Side-chain replacements in a minibinder against a RidA family protein

The starting design is a 66-residue minibinder that lays its second strand alongside a strand of its target, a RidA family protein. All structures and binding effects here come from computation, not experiment.

Target sequence: MNTVEVPEDSEIFGKTLSAFESFGYSAAVRSHGHLFIAGTIGRRPDSTIPEGIEEQTEIAIRKLREILRLEGLDLSALVDVTSYHVDIHQHLSGFTKAKSRLIQPPYPTWSLIGVSGLASPGLLVEIRATAAYPDGS

Starting design: DPNEKYYVKNTITMRDKKTGYEEIMTVWYSDATEKKIERRVKRAKEFLENDFPDKEITITYKKYLQ

Structure prediction before any mutation:
Amino acid sequence: MNTVEVPEDSEIFGKTLSAFESFGYSAAVRSHGHLFIAGTIGRRPDSTIPEGIEEQTEIAIRKLREILRLEGLDLSALVDVTSYHVDIHQHLSGFTKAKSRLIQPPYPTWSLIGVSGLASPGLLVEIRATAAYPDGS
Amino acid sequence: DPNEKYYVKNTITMRDKKTGYEEIMTVWYSDATEKKIERRVKRAKEFLENDFPDKEITITYKKYLQ
Repeated sequence: MNTVEVPEDSEIFGKTLSAFESFGYSAAVRSHGHLFIAGTIGRRPDSTIPEGIEEQTEIAIRKLREILRLEGLDLSALVDVTSYHVDIHQHLSGFTKAKSRLIQPPYPTWSLIGVSGLASPGLLVEIRATAAYPDGS
Repeated sequence: DPNEKYYVKNTITMRDKKTGYEEIMTVWYSDATEKKIERRVKRAKEFLENDFPDKEITITYKKYLQ
């Protein structure tokens, strides 16, 4: 099947694994040489949310990296990224600082979108991404 | 009109001063007067320059009347 499931014993996702079944969506879907990855958020494995943008960003990117790893990929496979930000002007620099520690050249495209809110109070960032598999030739 | 509101597309380019390699990010937001846009661009540039002294930061924007 073309859906990616995160293992039940994932330490990176922990208790947050329940969201996939509870809200009825897949962590990622393979299609036409690409991996379409559901939005990741900065919620800790115990379901608490850090107050700061840097820790939330790191957690969200680490979840993205783990989904890629399950598919034999790493962050270098990213081609197109959109992130959604509460209070984007306040948090831009801290987000960029955390992102720069994990995301290395060559860079994917990346759009940041200011929003009035995300699914839970306290969430500051959600990251939606598409990756490409190596050419199968 | 100072009270007109705009949709805004910021393009942020972060150029590594040694290698010249560029990272480009696009920031979208709305509900901004021209005064707010100018303040936000200035502040964003200052914050990024402080956090990334090895990078050259350029911010340009387009605005679209709401």

Binder Thr26 and Trp28 make backbone hydrogen bonds with target Trp110, Leu112 and Gly114. The binder's first helix and an adjoining loop rest against the target's helical surface from His89 to Ser100. The best design so far, initially this one, is called the reference, and each mutant is built from it and compared with it.

1. The mutant p.Thr26Tyr with p.Tyr29His is predicted to bind more weakly. In the reference's second strand, Thr26 pairs with target Trp110 and Leu112, while Tyr29 rests on target His89. The mutant cannot be placed reliably, and either replacement could be responsible.

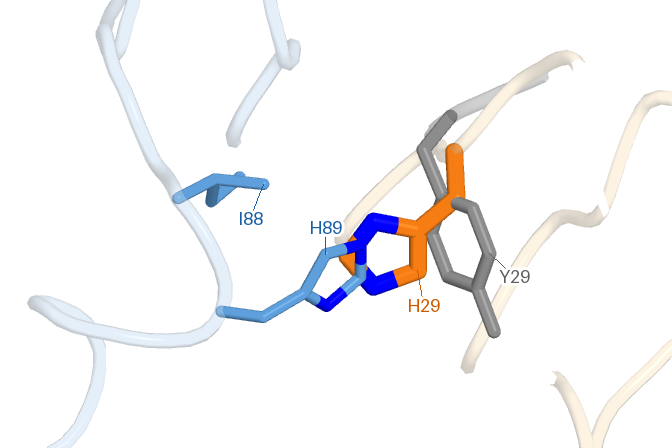
Replacement p.Tyr29His, overlaid on the reference pose near target Ile88 and His89, with the old side chain gray, the new one orange and target residues blue. In every panel, a dashed line is a polar contact in that particular model; the discussion ignores those that don't recur across predictions.

2. The replacement p.Trp28Tyr is predicted to boost binding. This strand position keeps its backbone bonds to target Leu112 and Gly114 and its contact with Ile113, and now also touches Ser111. The smaller ring may fit this surface more closely. Tyr28 enters the reference.

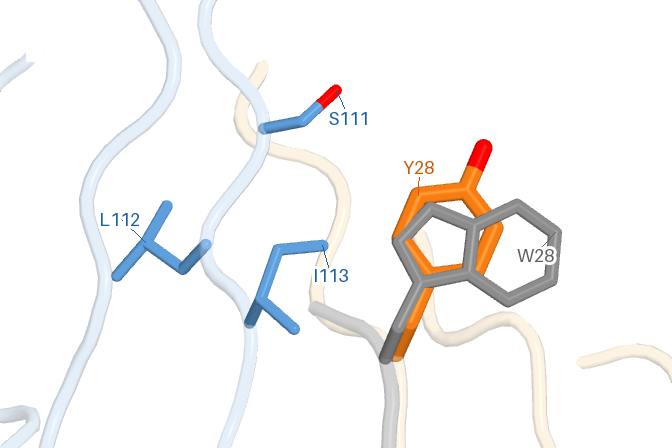
Replacement p.Trp28Tyr beside target Ser111, Leu112 and Ile113.

3. The calculation disfavors p.Arg40Lys. From the binder's helix, arginine both lies against target His89 and hydrogen-bonds to it; lysine only lies against it. Its small amine may be a poorer partner for the histidine ring than a broad, flat group.

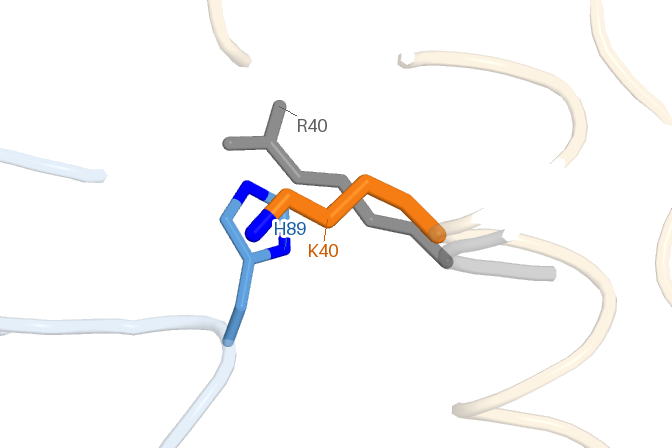
Replacement p.Arg40Lys beside target His89.

4. Together, p.Glu23Asp and p.Phe52Gln are predicted to diminish binding greatly. Strand residue Glu23 forms a salt bridge with target Lys99, and loop residue Phe52 covers target Thr96, Lys97 and Ser100. Shortening the acid or removing the ring could each explain why no dependable pose emerges.

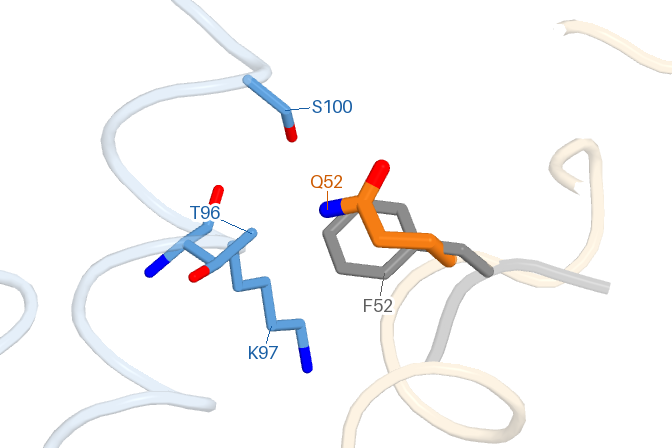
Replacement p.Phe52Gln, overlaid on the reference pose near target Thr96, Lys97 and Ser100.

5. The pair p.Tyr28Pro and p.Ala44Gln is predicted to be strongly deleterious. Its placement is uncertain. Helix residue Ala44 only grazes target Leu92, whereas Tyr28 pairs with the target strand. Proline lacks a backbone amide hydrogen and distorts strands, making it the likelier cause, though it is not tested alone.

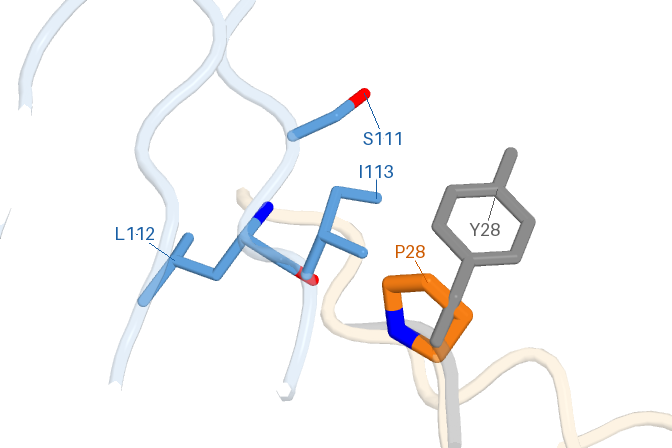
Replacement p.Tyr28Pro, overlaid on the reference pose near target Ser111, Leu112 and Ile113.

6. With p.Tyr28Glu and p.Arg40Tyr, the design is predicted to bind more tightly. Glu28 retains the backbone bonds and the contact with target Ile113 but leaves Ser111, which gains a hydrogen bond from binder Thr26. Tyr40 lies against target His89 without arginine's hydrogen bond, perhaps compensating through ring contact. The contributions cannot be separated, and both replacements carry forward.

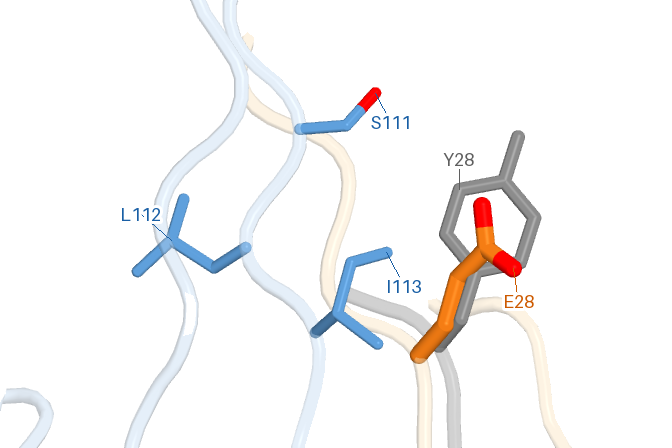
Replacement p.Tyr28Glu beside target Ser111, Leu112 and Ile113.

7. On its own, p.Glu23Met is predicted to weaken binding sharply. Glu23 pairs with target Lys99 and rests on Tyr107; methionine has similar reach but no charge, and yields no trustworthy pose. This suggests that the salt bridge matters.

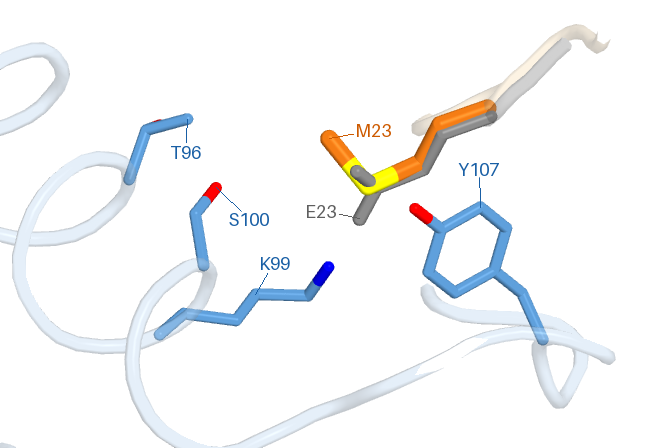
Replacement p.Glu23Met near target Thr96, Lys99, Ser100 and Tyr107.

8. The helix replacements p.Phe47Tyr and p.Asp51Tyr are disfavored by the calculation. Tyr47 settles against target Ser93, which phenylalanine only brushes. Tyr51 touches target Ser93 and Lys97 but loses aspartate's hydrogen bond to the serine. Added bulk may not make up for losing an acid beside a lysine.

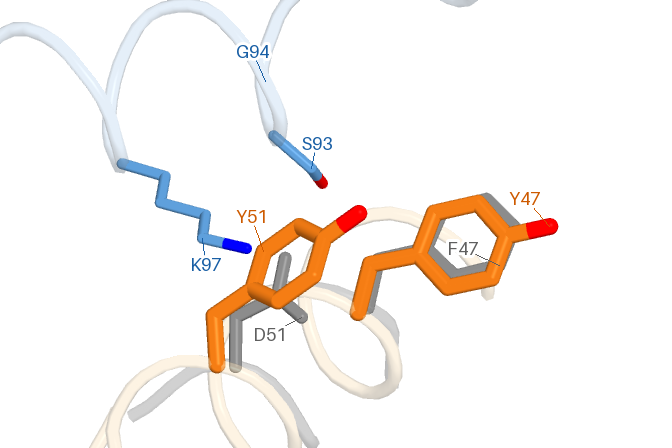
Replacements p.Phe47Tyr and p.Asp51Tyr near target Ser93, Gly94 and Lys97.

9. Combining p.Thr26Ile with p.Tyr40Arg is predicted to diminish binding markedly. The pose is unresolved. Isoleucine lacks the hydroxyl that Thr26 offers target Ser111, and arginine removes the ring beside target His89. Arginine is accommodated in earlier designs, so its effect may depend on the other residues present.

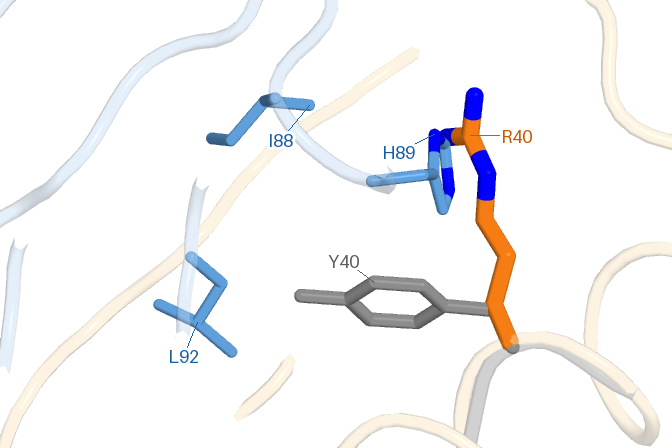
Replacement p.Tyr40Arg, overlaid on the reference pose near target Ile88, His89 and Leu92.

10. The mutant p.Met25Ile with p.Asp51Pro is predicted to bind far more weakly. No reliable arrangement is found. Flexible Met25 reaches from the strand to target Lys99 and Leu112, which a branched isoleucine may not manage. Proline removes the acid near target Ser93 and could also disturb the binder's helix.

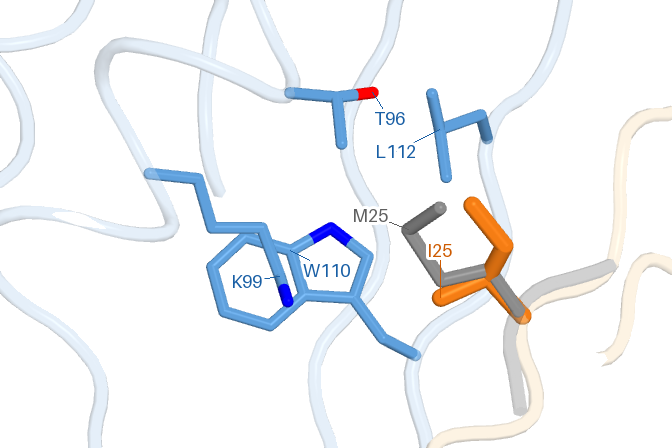
Replacement p.Met25Ile near target Thr96, Lys99, Trp110 and Leu112.

11. The calculation strongly disfavors p.Leu48His with p.Asp51Gln. In the reference helix, Leu48 gives target Thr96 a nonpolar partner, and Asp51 sits by target Ser93 and Lys97. The mutant has no well-defined pose; added polarity at 48 or lost charge at 51 could be the cause.

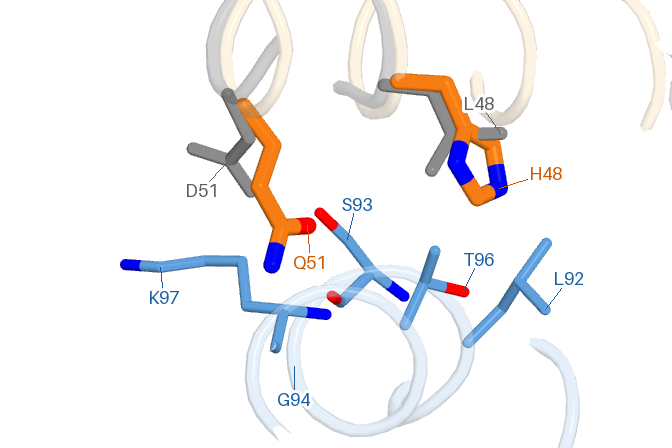
Replacements p.Leu48His and p.Asp51Gln, overlaid on the reference pose near target Leu92, Ser93, Thr96 and Lys97.

12. The single replacement p.Glu23Arg is predicted to be highly deleterious. It puts a positive charge where glutamate pairs with target Lys99, and the placement becomes unreliable. As with methionine, loss of the salt bridge is a plausible reason, here perhaps compounded by repulsion.

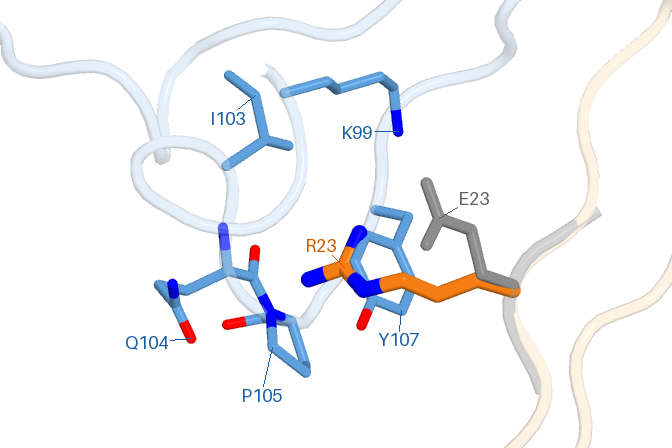
Replacement p.Glu23Arg, overlaid on the reference pose near target Lys99, Pro105 and Tyr107.

13. Introducing p.Met25Phe and p.Asp51Glu is predicted to diminish binding substantially. The complex is again poorly defined. A rigid ring may not fit methionine's place against target Lys99 and Leu112. Glutamate preserves the charge near target Lys97, but its extra length could misalign the bond to Ser93.

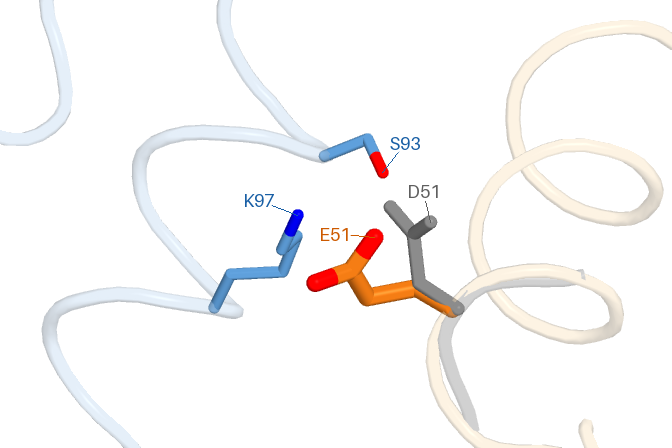
Replacement p.Asp51Glu, overlaid on the reference pose near target Ser93 and Lys97.

14. With p.Glu28Pro and p.Tyr40Arg, predicted binding is much weaker. No credible pose results. Proline probably interrupts the backbone pairing with target Leu112 and Gly114, as suspected in mutant 5, although losing the ring against target His89 may contribute.

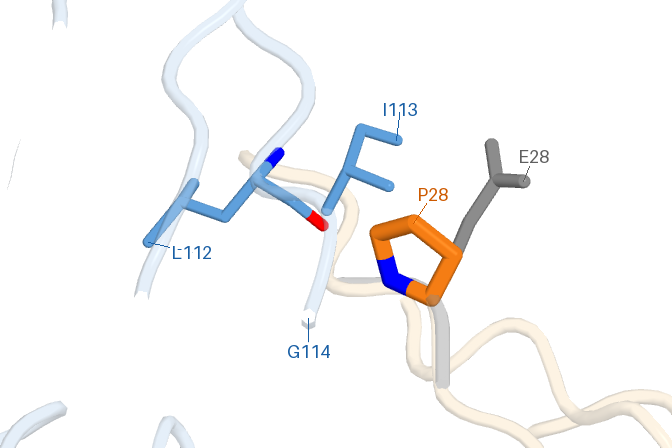
Replacement p.Glu28Pro, overlaid on the reference pose near target Leu112, Ile113 and Gly114.

15. The pair p.Glu22Lys and p.Phe47Leu is predicted to be beneficial. Strand position 22 only skims target Tyr107 with either charge. On the helix, Leu47 makes fuller contact with target Ser93 than phenylalanine does. That may help, but Tyr47 also makes this contact in the disfavored mutant 8, and neither replacement is isolated. Both join the reference.

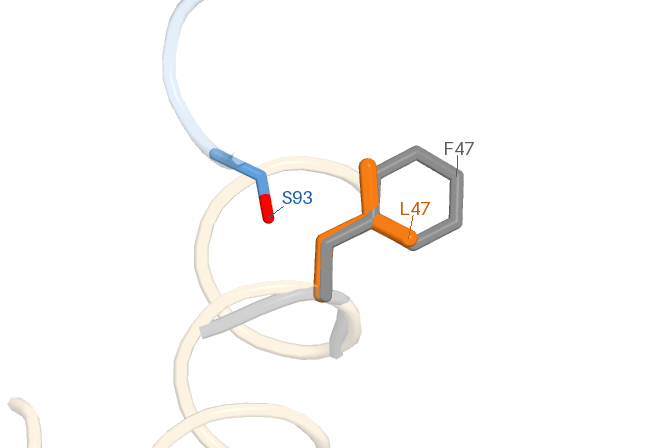
Replacement p.Phe47Leu beside target Ser93.

16. The mutant p.Glu28Tyr with p.Ala44Gln is predicted to bind more weakly. Tyr28 keeps glutamate's backbone bonds and contact with target Ile113. Gln44 reaches target Leu92 and hydrogen-bonds to the backbone of His89, while binder Thr26 loses its bond to target Ser111. These mixed changes do not clearly explain the result.

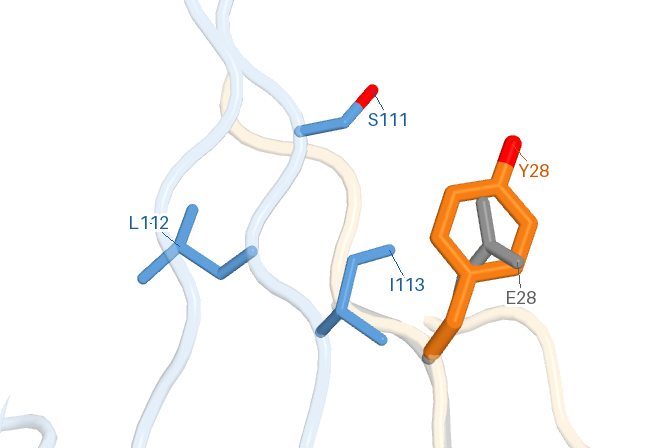
Replacement p.Glu28Tyr beside target Ser111, Leu112 and Ile113.

17. Together, p.Glu23Ala and p.Asp51Ala are predicted to be strongly deleterious. The alanines still touch target Tyr107 and Lys97, respectively, but the salt bridge to Lys99 and the hydrogen bond to Ser93 disappear. Binder Leu47 also leaves Ser93. Nonpolar contact seemingly cannot replace these polar interactions.

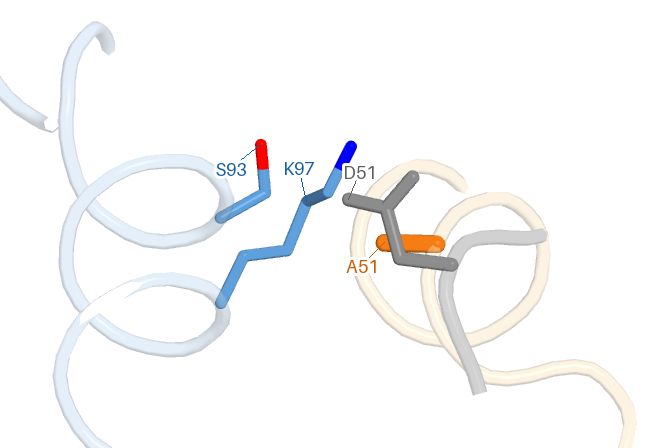
Replacement p.Asp51Ala beside target Ser93 and Lys97.

18. The calculation favors p.Thr26Glu with p.Glu28Tyr. Glu26 keeps the backbone bonds to target Trp110 and Leu112 but gives up the hydrogen bond to Ser111. Tyr28 preserves its own pairing and lies against both target Ser111 and Ile113. That coverage, present in mutant 2 but absent in mutant 16, may help, though neither replacement is isolated here. Both are retained.

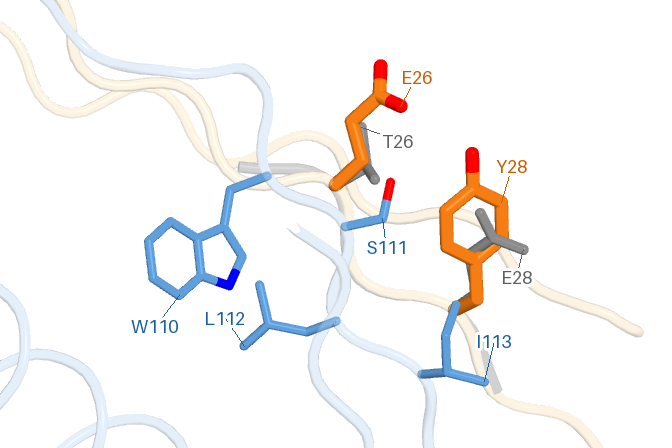
Replacements p.Thr26Glu and p.Glu28Tyr beside target Trp110, Ser111, Leu112 and Ile113.

Mutant 18 is the best design overall, with a confidently modelled interface and much tighter predicted binding than the start. It carries p.Glu22Lys, p.Thr26Glu, p.Trp28Tyr, p.Arg40Tyr and p.Phe47Leu.

Final design: DPNEKYYVKNTITMRDKKTGYKEIMEVYYSDATEKKIERYVKRAKELLENDFPDKEITITYKKYLQ

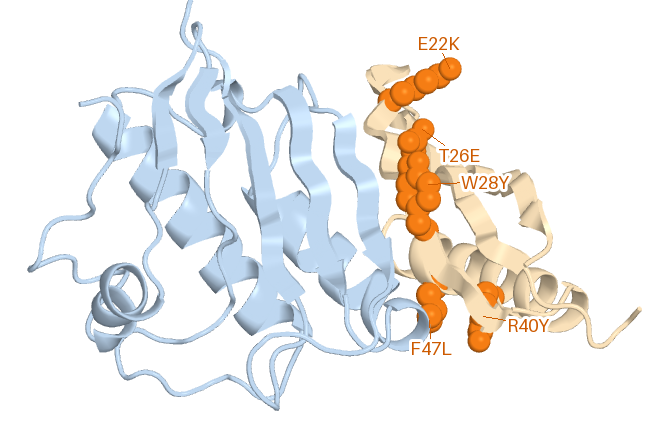
The final complex, with the target pale blue, the binder pale orange and side chains that differ from the start as orange spheres.

Against this target, the predictions favor a binder strand whose positions 26 and 28 pair with target Trp110, Leu112 and Gly114. Threonine or glutamate serves at 26; at 28, tyrosine is preferred to tryptophan, and glutamate can also fit. The clearest side-chain preference is binder Glu23 opposite target Lys99.

The favored design also places nonpolar or aromatic side chains over the target's helical surface: Tyr29 and Tyr40 on His89, Leu47 on Ser93, and Met14, Met25, Leu48 and Phe52 around Thr96. Binder Met25 and Val27 cover target Leu112. Aspartate appears worth keeping at 51 beside target Lys97, although its bond to Ser93 is absent from the final model. Most of these preferences rest on paired replacements or on modelled contacts alone.

The predictions argue against a neutral or positive residue at 23, lysine at 40 and, with less direct evidence, proline in the pairing strand or a branched or aromatic substitute for Met25.